User: The target is a MarR family DNA-binding transcriptional regulator from Comamonadaceae: MRHATDDEALHLGLALARAHARQQQRLEEHLGLWHGLALSDFLLLRVLAQSPEGRLATLPLAHALSVSPSALVRQLLPLEKTGLLIREAGTVRLRPVGRQLHGEAAQTVGAACAGAWRGVSMTEDIASALRSQLDAVACNAAGPAPRAWQS

The starting binder is a nanobody, numbered sequentially along its chain: EVQLVESGGGVVQPGRSLRLSCAASGFILGVSTMHWVRQAPGKGLEWIGYINFKGKVNYNPSLKSLVTISRDDSTNTLYLQMNSLRAEDTAIYYCAKQNGGSPSPIPIRPFLYWGKGTLVTVSS

In silico complex, binder last:
Amino acid sequence: MRHATDDEALHLGLALARAHARQQQRLEEHLGLWHGLALSDFLLLRVLAQSPEGRLATLPLAHALSVSPSALVRQLLPLEKTGLLIREAGTVRLRPVGRQLHGEAAQTVGAACAGAWRGVSMTEDIASALRSQLDAVACNAAGPAPRAWQS
Amino acid sequence: EVQLVESGGGVVQPGRSLRLSCAASGFILGVSTMHWVRQAPGKGLEWIGYINFKGKVNYNPSLKSLVTISRDDSTNTLYLQMNSLRAEDTAIYYCAKQNGGSPSPIPIRPFLYWGKGTLVTVSS
């Protein structure tokens, strides 16, 4: 017979999975509809846009996106081909087309995120506590992953 | 600064075709989702369609057979081709730059930058 906290953890975990799946679907739909952009590509462009001069070395970029270096290369190839970024001797640099696309897509993502909270009572204290707890859950879920995967 | 200037409007006879232009400056037009919208006298705004970064075009179903949206990235210009014009197509036609997507089914409201419009009058 499980403890009440075990039942609570199960229900919270499933609720989180459901909320995440719904939000990810919404973001993919809006990014695809308005910008022709996958969410994963938006996140890559965002990491670059937030980096000095729109530039970041390949390994830090892979770490920021939580993907393997080989998965990152597969993602970068079509983005370079469409002119959003360029690869230069172990670094990736955002091009002007990519910077503008990120800026406009960020408006879309911001509106969709704000819309997800419409009608939800959320004080600053509740939002802060929720962020803190979600960060802790994400850290525990990462677990003792092999260091080689993270490089 | 972002600017949109529509042109190509005027008086045209029913059944004829007309191509409207929207010259953009201050941004890369081909990156943005761009819309055409019209407003007939005494009526609300009617959405015509959009073109996005990938070149995907989506039209108002009631107008789909009558219009074609395209762009020329080298001249930073958006186009609306209208065919078989009718009196009910008389309106001010606007191009608009989208400032992000909305989760709601009101595509007109995310517009940040509008052109001044160009008047099309379909009359005998």

All structures, and all verdicts on whether a swap helps or harms binding, are computed rather than measured.

Would F27->M with I28->M, in the binder's CDR1, be a gain or a loss for binding?

Advisor: A large predicted loss. Binder I28 rests against target V97 and Q100, while F27 only grazes Q100. With two flexible methionines, the candidate has no reliable pose, and neither swap can be blamed alone. The starting sequence remains the working design.

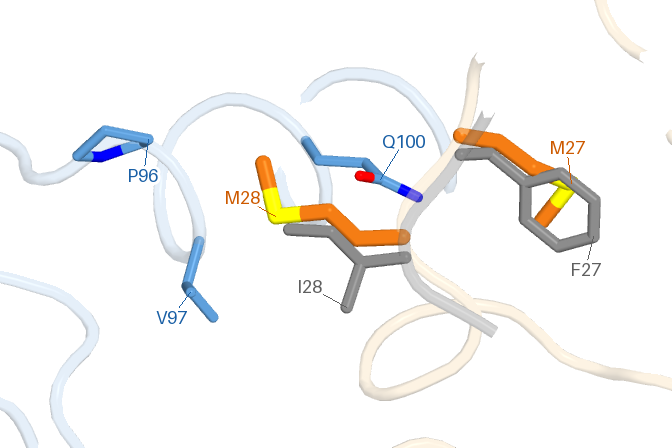
F27->M and I28->M beside target P96, V97 and Q100, with old side chains gray, new ones orange and target residues blue. Throughout, dashed lines are the polar contacts of just the one model drawn; the description keeps to bonds found in a majority of the models.

User: Does G100->P in CDR3 raise, lower or preserve binding?

Advisor: It lowers predicted binding and is dropped. The glycine skims target E104, Q107 and T108. Proline restricts the backbone, but no dependable pose emerges to show whether that is the trouble.

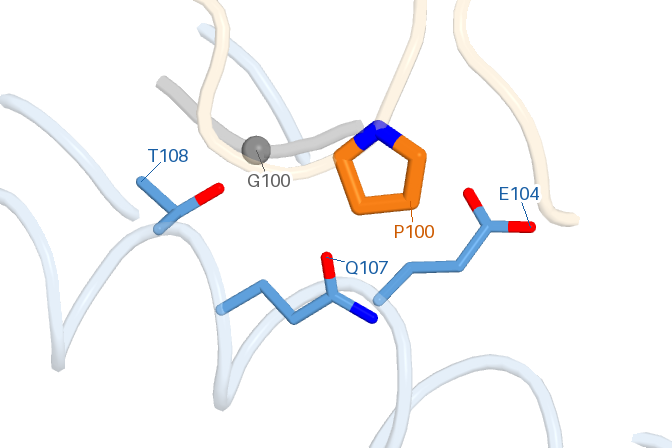
G100->P near target E104, Q107 and T108.

User: Do Y50->F and N52->T in CDR2 compromise recognition of the target?

Advisor: No, predicted recognition is about the same. Both positions lose hydrogen bonds to the backbone of target L33, but phenylalanine still packs against target L33 and W34, and threonine meets target W34 and H35. Those bonds therefore seem replaceable. The working design stays as it is.

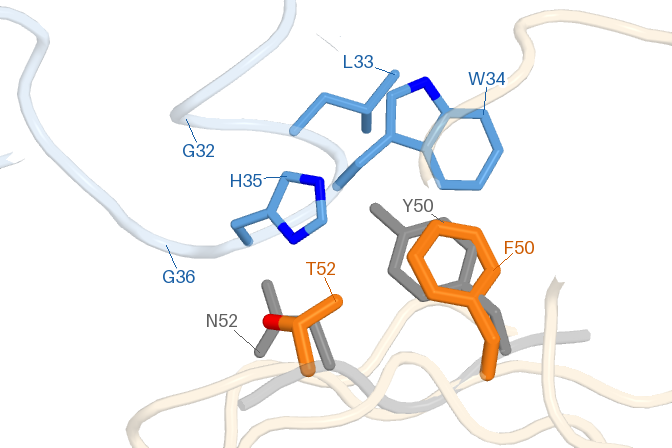
Y50->F and N52->T along target G32 to G36.

User: Is F53->V in CDR2 a gain or a loss?

Advisor: A large computed loss, so it is discarded. The phenylalanine lies against target L84 and L101. Valine is also hydrophobic but may be too short to reach them, and the candidate finds no convincing placement.

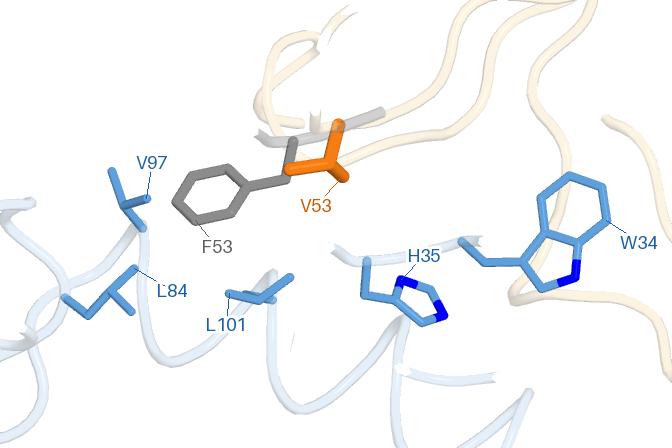
F53->V with target W34, H35, L84, V97 and L101.

User: What do Y50->I in CDR2 and P103->T in CDR3 do to binding?

Advisor: They lower predicted binding sharply and are not kept. Binder Y50 packs against target L33 and W34, whereas P103 only brushes target R26 and H30. Losing the aromatic ring is the likelier cause, though the swaps come together and the new pose is uncertain.

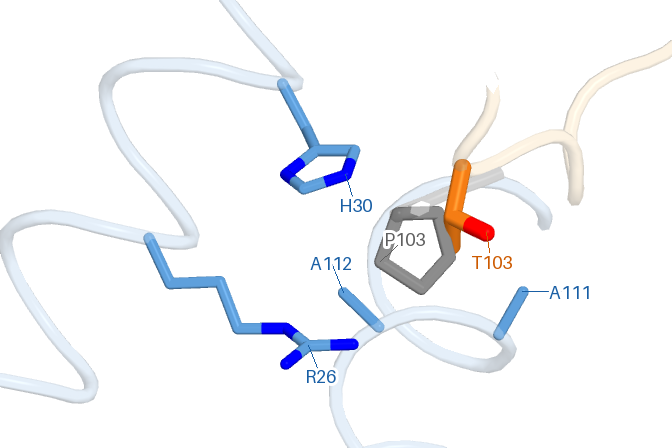
P103->T near target R26, H30, A111 and A112.

User: Does F53->R in CDR2 compromise recognition?

Advisor: No, predicted recognition improves. Arginine gives up target L84 but keeps L101, and adds hydrogen bonds to the backbone of target H35 and G36. Its long stem can pack while its tip donates to carbonyls, which probably suits this partly polar spot. Although binder Y50 loses its packing with target L33, and binder S102 its bond to target H30, R53 joins the working design.

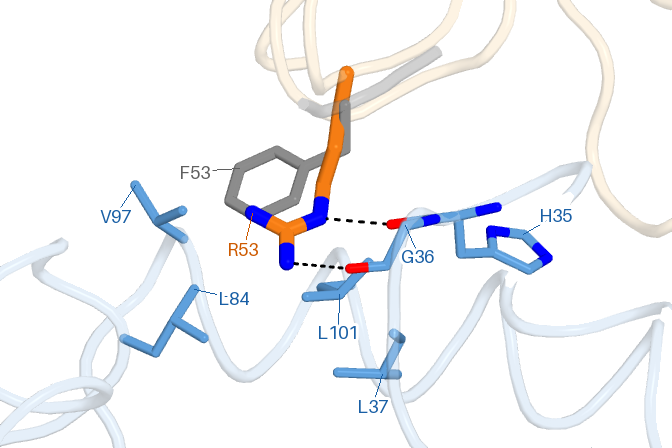
F53->R among target H35, G36, L84 and L101.

User: Would I28->T in CDR1 with S102->M in CDR3 be a gain or a loss?

Advisor: Neither, by prediction, and the pair is not adopted. Threonine keeps isoleucine's packing against target V97 and its backbone bond to target Q100. Binder position 102 still bonds to target W34 through its own backbone, which may explain the tolerance for another side chain.

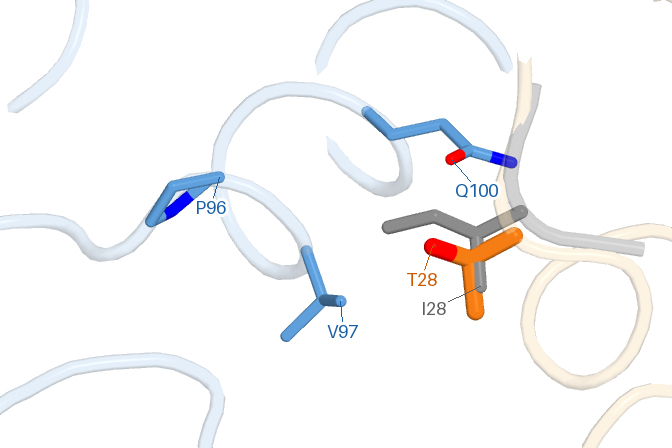
I28->T beside target P96, V97 and Q100.

User: Do I28->N in CDR1 and Y50->A in CDR2 raise, lower or preserve binding?

Advisor: They lower modelled binding greatly and are set aside. Asparagine retains the contacts with target V97 and Q100, but alanine loses tyrosine's hold on target W34, which the binder's own H35 now touches. That points toward the missing ring without clearing asparagine.

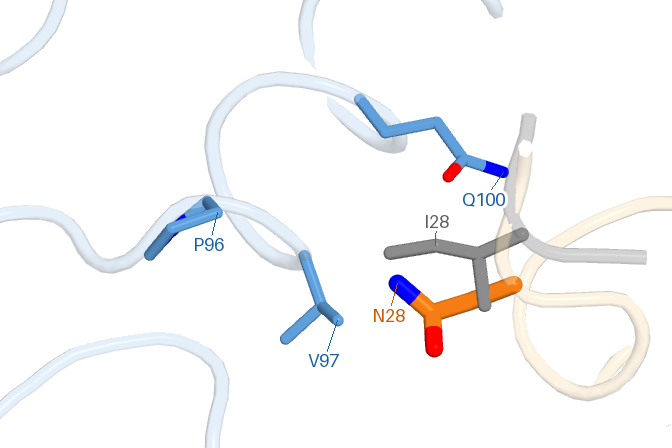
I28->N beside target P96, V97 and Q100.

User: Is recognition compromised by V31->D in CDR1 with G101->M in CDR3?

Advisor: Yes, severely in the prediction, so neither stays. Binder V31 nestles against target V97, Q100 and L101, and the G101 backbone bonds to target T108. A charge in that largely hydrophobic patch could be costly, as could bulk replacing glycine, but there is no trustworthy pose to consult.

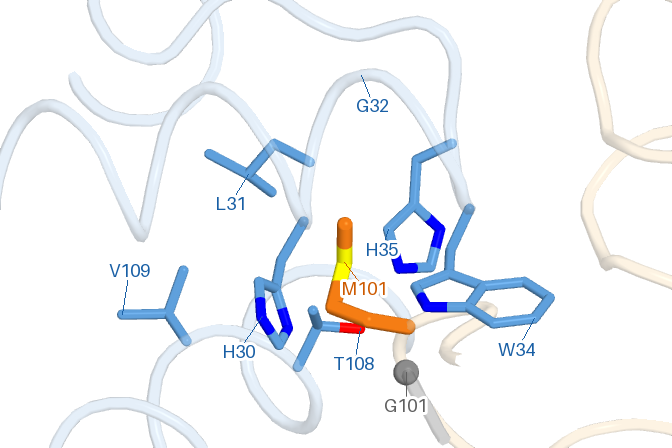
G101->M laid onto the earlier design's pose, near target W34, H35 and T108.

User: Are Q98->S and S102->T, both in CDR3, a gain or a loss?

Advisor: A predicted loss, and both are dropped. Glutamine packs against target W34, while the shorter serine merely grazes target E104. Threonine preserves the backbone bond to target W34, so the lost packing is the more plausible cause.

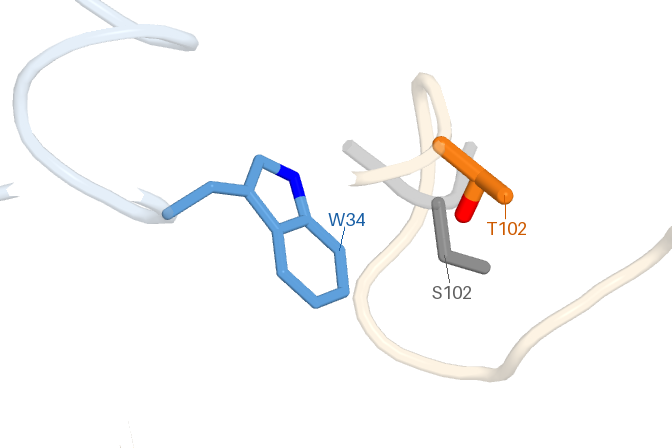
S102->T beside target W34.

User: How do Q98->H and S102->N, at those same positions, affect binding?

Advisor: They raise predicted binding, and both enter the working design. Histidine keeps the packing against target W34, and its ring may fit the tryptophan better. Asparagine makes no lasting contact, so the backbone bond to target W34 goes, as does binder G101's bond to target T108. The contacts alone do not explain the gain or assign it to either swap.

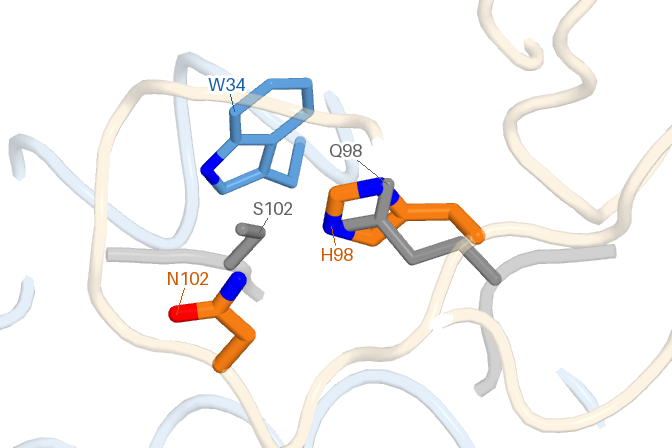
Q98->H and S102->N beside target W34.

User: Do S32->A in CDR1 and N52->T in CDR2 compromise recognition?

Advisor: Yes, computed recognition suffers badly, with no reliable pose, and the pair is rejected. Binder S32 hydrogen-bonds to target Q100 and E104, which alanine's side chain cannot do. Binder N52 hardly meets target L33 here, and threonine is tolerated in an earlier candidate, so suspicion falls on the lost serine hydroxyl.

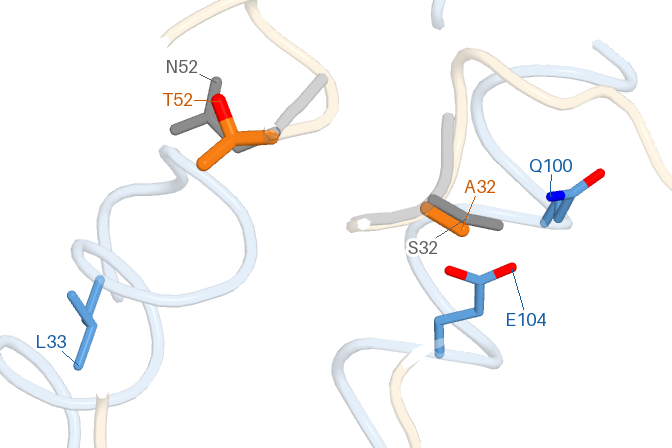
S32->A and N52->T laid onto the earlier design's pose, with target L33, Q100 and E104.

User: Would I28->N in CDR1 with H98->V in CDR3 be a gain or a loss?

Advisor: A large predicted loss, leaving the working design unchanged. Asparagine keeps target V97 and the backbone bond to target Q100 but stops packing against the latter. Valine loses target W34. Hydrogen bonds to target L33 and T108 return elsewhere, yet apparently cannot make up for the packing.

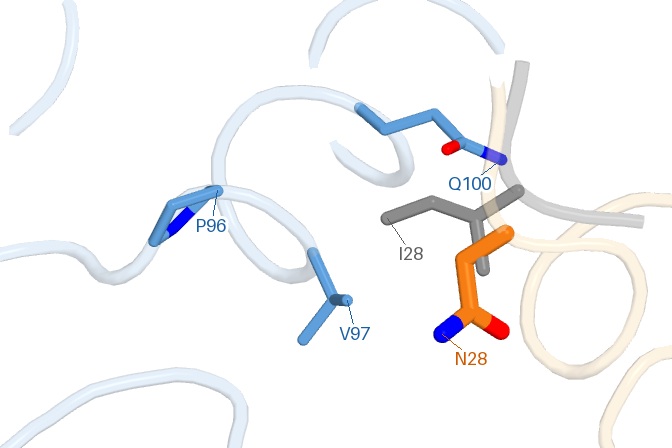
I28->N with target P96, V97 and Q100.

User: On the present working design, does G100->P in CDR3 raise, lower or preserve binding?

Advisor: It roughly preserves predicted binding, and glycine stays. Proline maintains a backbone bond to target T108 and adds packing against target E104 and Q107, without net benefit. The same swap fares worse in the starting design, so its effect seems to depend on the surrounding sequence.

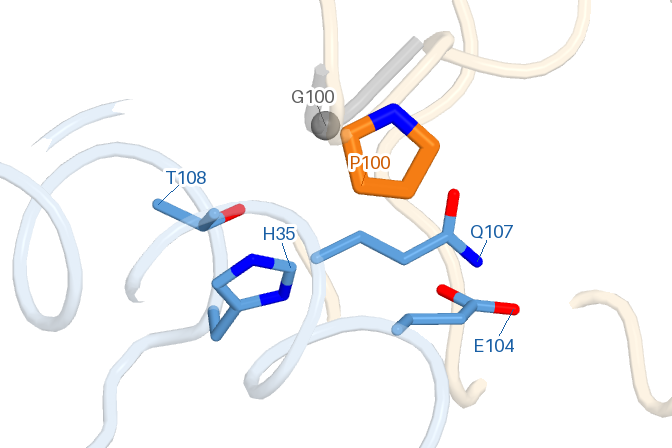
G100->P near target H35, E104, Q107 and T108.

User: Does pairing Y50->R in CDR2 with G100->K in CDR3 compromise recognition?

Advisor: Yes, predicted recognition is far poorer, and neither is retained. Binder Y50 leans on target W34, and G100 shares a backbone-to-backbone bond with target T108. Two long, charged side chains may disturb these contacts, but the candidate's placement is too uncertain to tell.

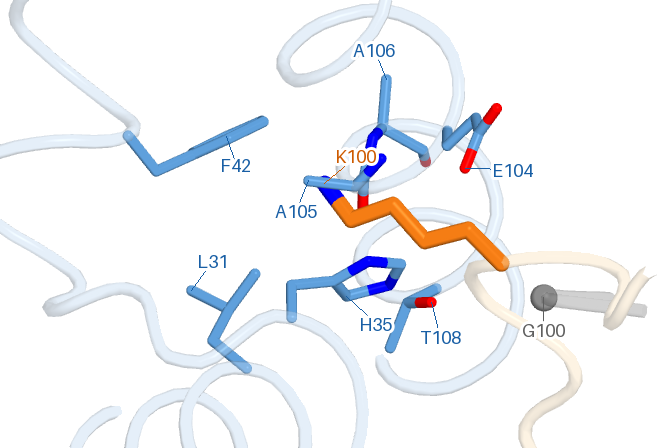
G100->K laid onto the earlier design's pose, near target H35, E104 and T108.

User: Is R53->F in CDR2 a gain or a loss?

Advisor: A computed loss, so arginine remains. Phenylalanine regains target L84 and keeps L101, but forfeits the bonds to the backbone of target H35 and G36. Neighboring binder residues pick up contacts without closing the gap, supporting the idea that arginine's polar tip matters.

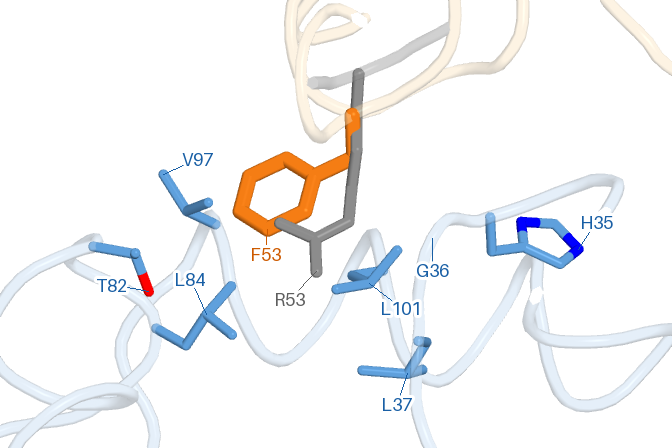
R53->F among target H35, G36, L84 and L101.

User: Do F27->T in CDR1 and H98->Y in CDR3 raise, lower or preserve binding?

Advisor: They lower expected binding steeply and are discarded. Threonine turns a glancing contact with target Q100 into a hydrogen bond, while binder S32 loses its own bond to that residue. Tyrosine loses histidine's packing against target W34, perhaps because it is too large. Either change could be responsible.

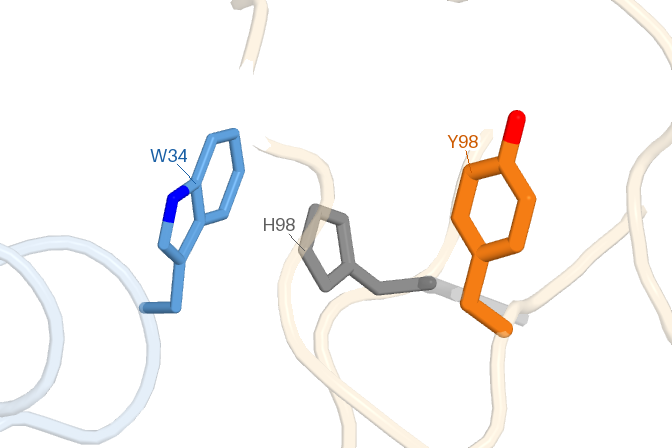
H98->Y beside target W34.

User: Do G100->Y and P103->K, both in CDR3, compromise recognition?

Advisor: No, predicted recognition improves, and both join the working design. Where glycine offers a backbone bond to target T108, tyrosine spreads across target W34, H35, E104, Q107 and T108 and hydrogen-bonds to E104. Lysine, like the proline before it, only skims the surface around target A111. Elsewhere, binder N52 regains its bond to target L33, and binder R53 stops packing against target H35. Tyrosine bridging two helical stretches is a plausible explanation, but no candidate isolates it.

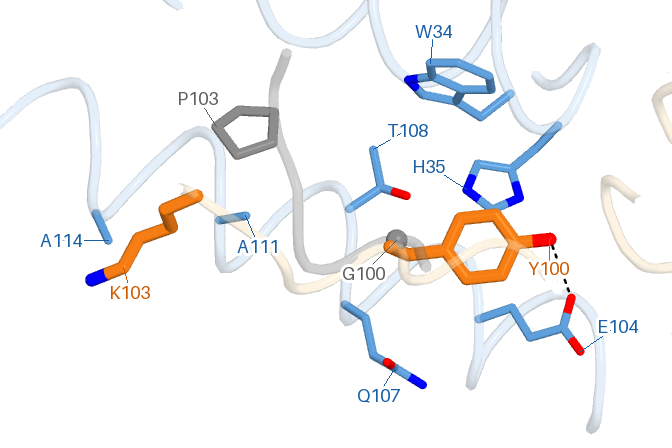
G100->Y and P103->K with target W34, H35, E104, Q107, T108, A111 and A114.

User: Which design is best overall, and what does this target want from a binder?

Advisor: The best carries F53->R, Q98->H, G100->Y, S102->N and P103->K. It is predicted to bind far better than the start, with a confidently modelled interface. Its sequence is: EVQLVESGGGVVQPGRSLRLSCAASGFILGVSTMHWVRQAPGKGLEWIGYINRKGKVNYNPSLKSLVTISRDDSTNTLYLQMNSLRAEDTAIYYCAKHNYGNKSPIPIRPFLYWGKGTLVTVSS

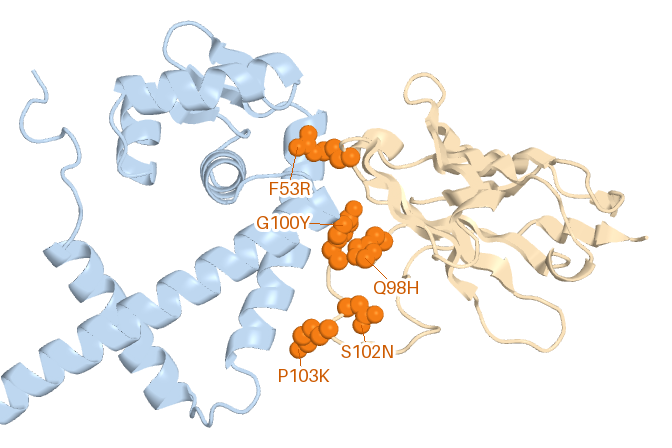
The whole final complex, with the target pale blue, the binder pale orange and side chains that differ from the start as orange spheres.

The predictions favor surrounding target W34 with binder T33, Y50, H98 and Y100. Position 50 appears to want an aromatic ring, with the hydroxyl optional. Position 98 does best with histidine or glutamine, which keep that packing, and position 100 accommodates a tyrosine that also reaches target E104.

The clearest evidence, from single swaps, is at binder position 53. Arginine is favored over phenylalanine, and phenylalanine strongly over valine, probably because arginine both reaches target L101 and bonds to the backbone of target H35 and G36.

Along the target helix bearing V97, Q100 and E104, the favored binder has branched side chains at 28 and 31 for packing, a hydroxyl at 32 for hydrogen bonds, and K97 forming a salt bridge to target E104, though that lysine is never varied.

The predictions disfavor nonaromatic residues at binder position 50, and serine, valine or tyrosine at 98. They also argue against aspartate at 31, alanine at 32, methionine at 101, and asparagine or methionine at 28. These warnings all come from paired swaps, so each is less certain than the preference at 53.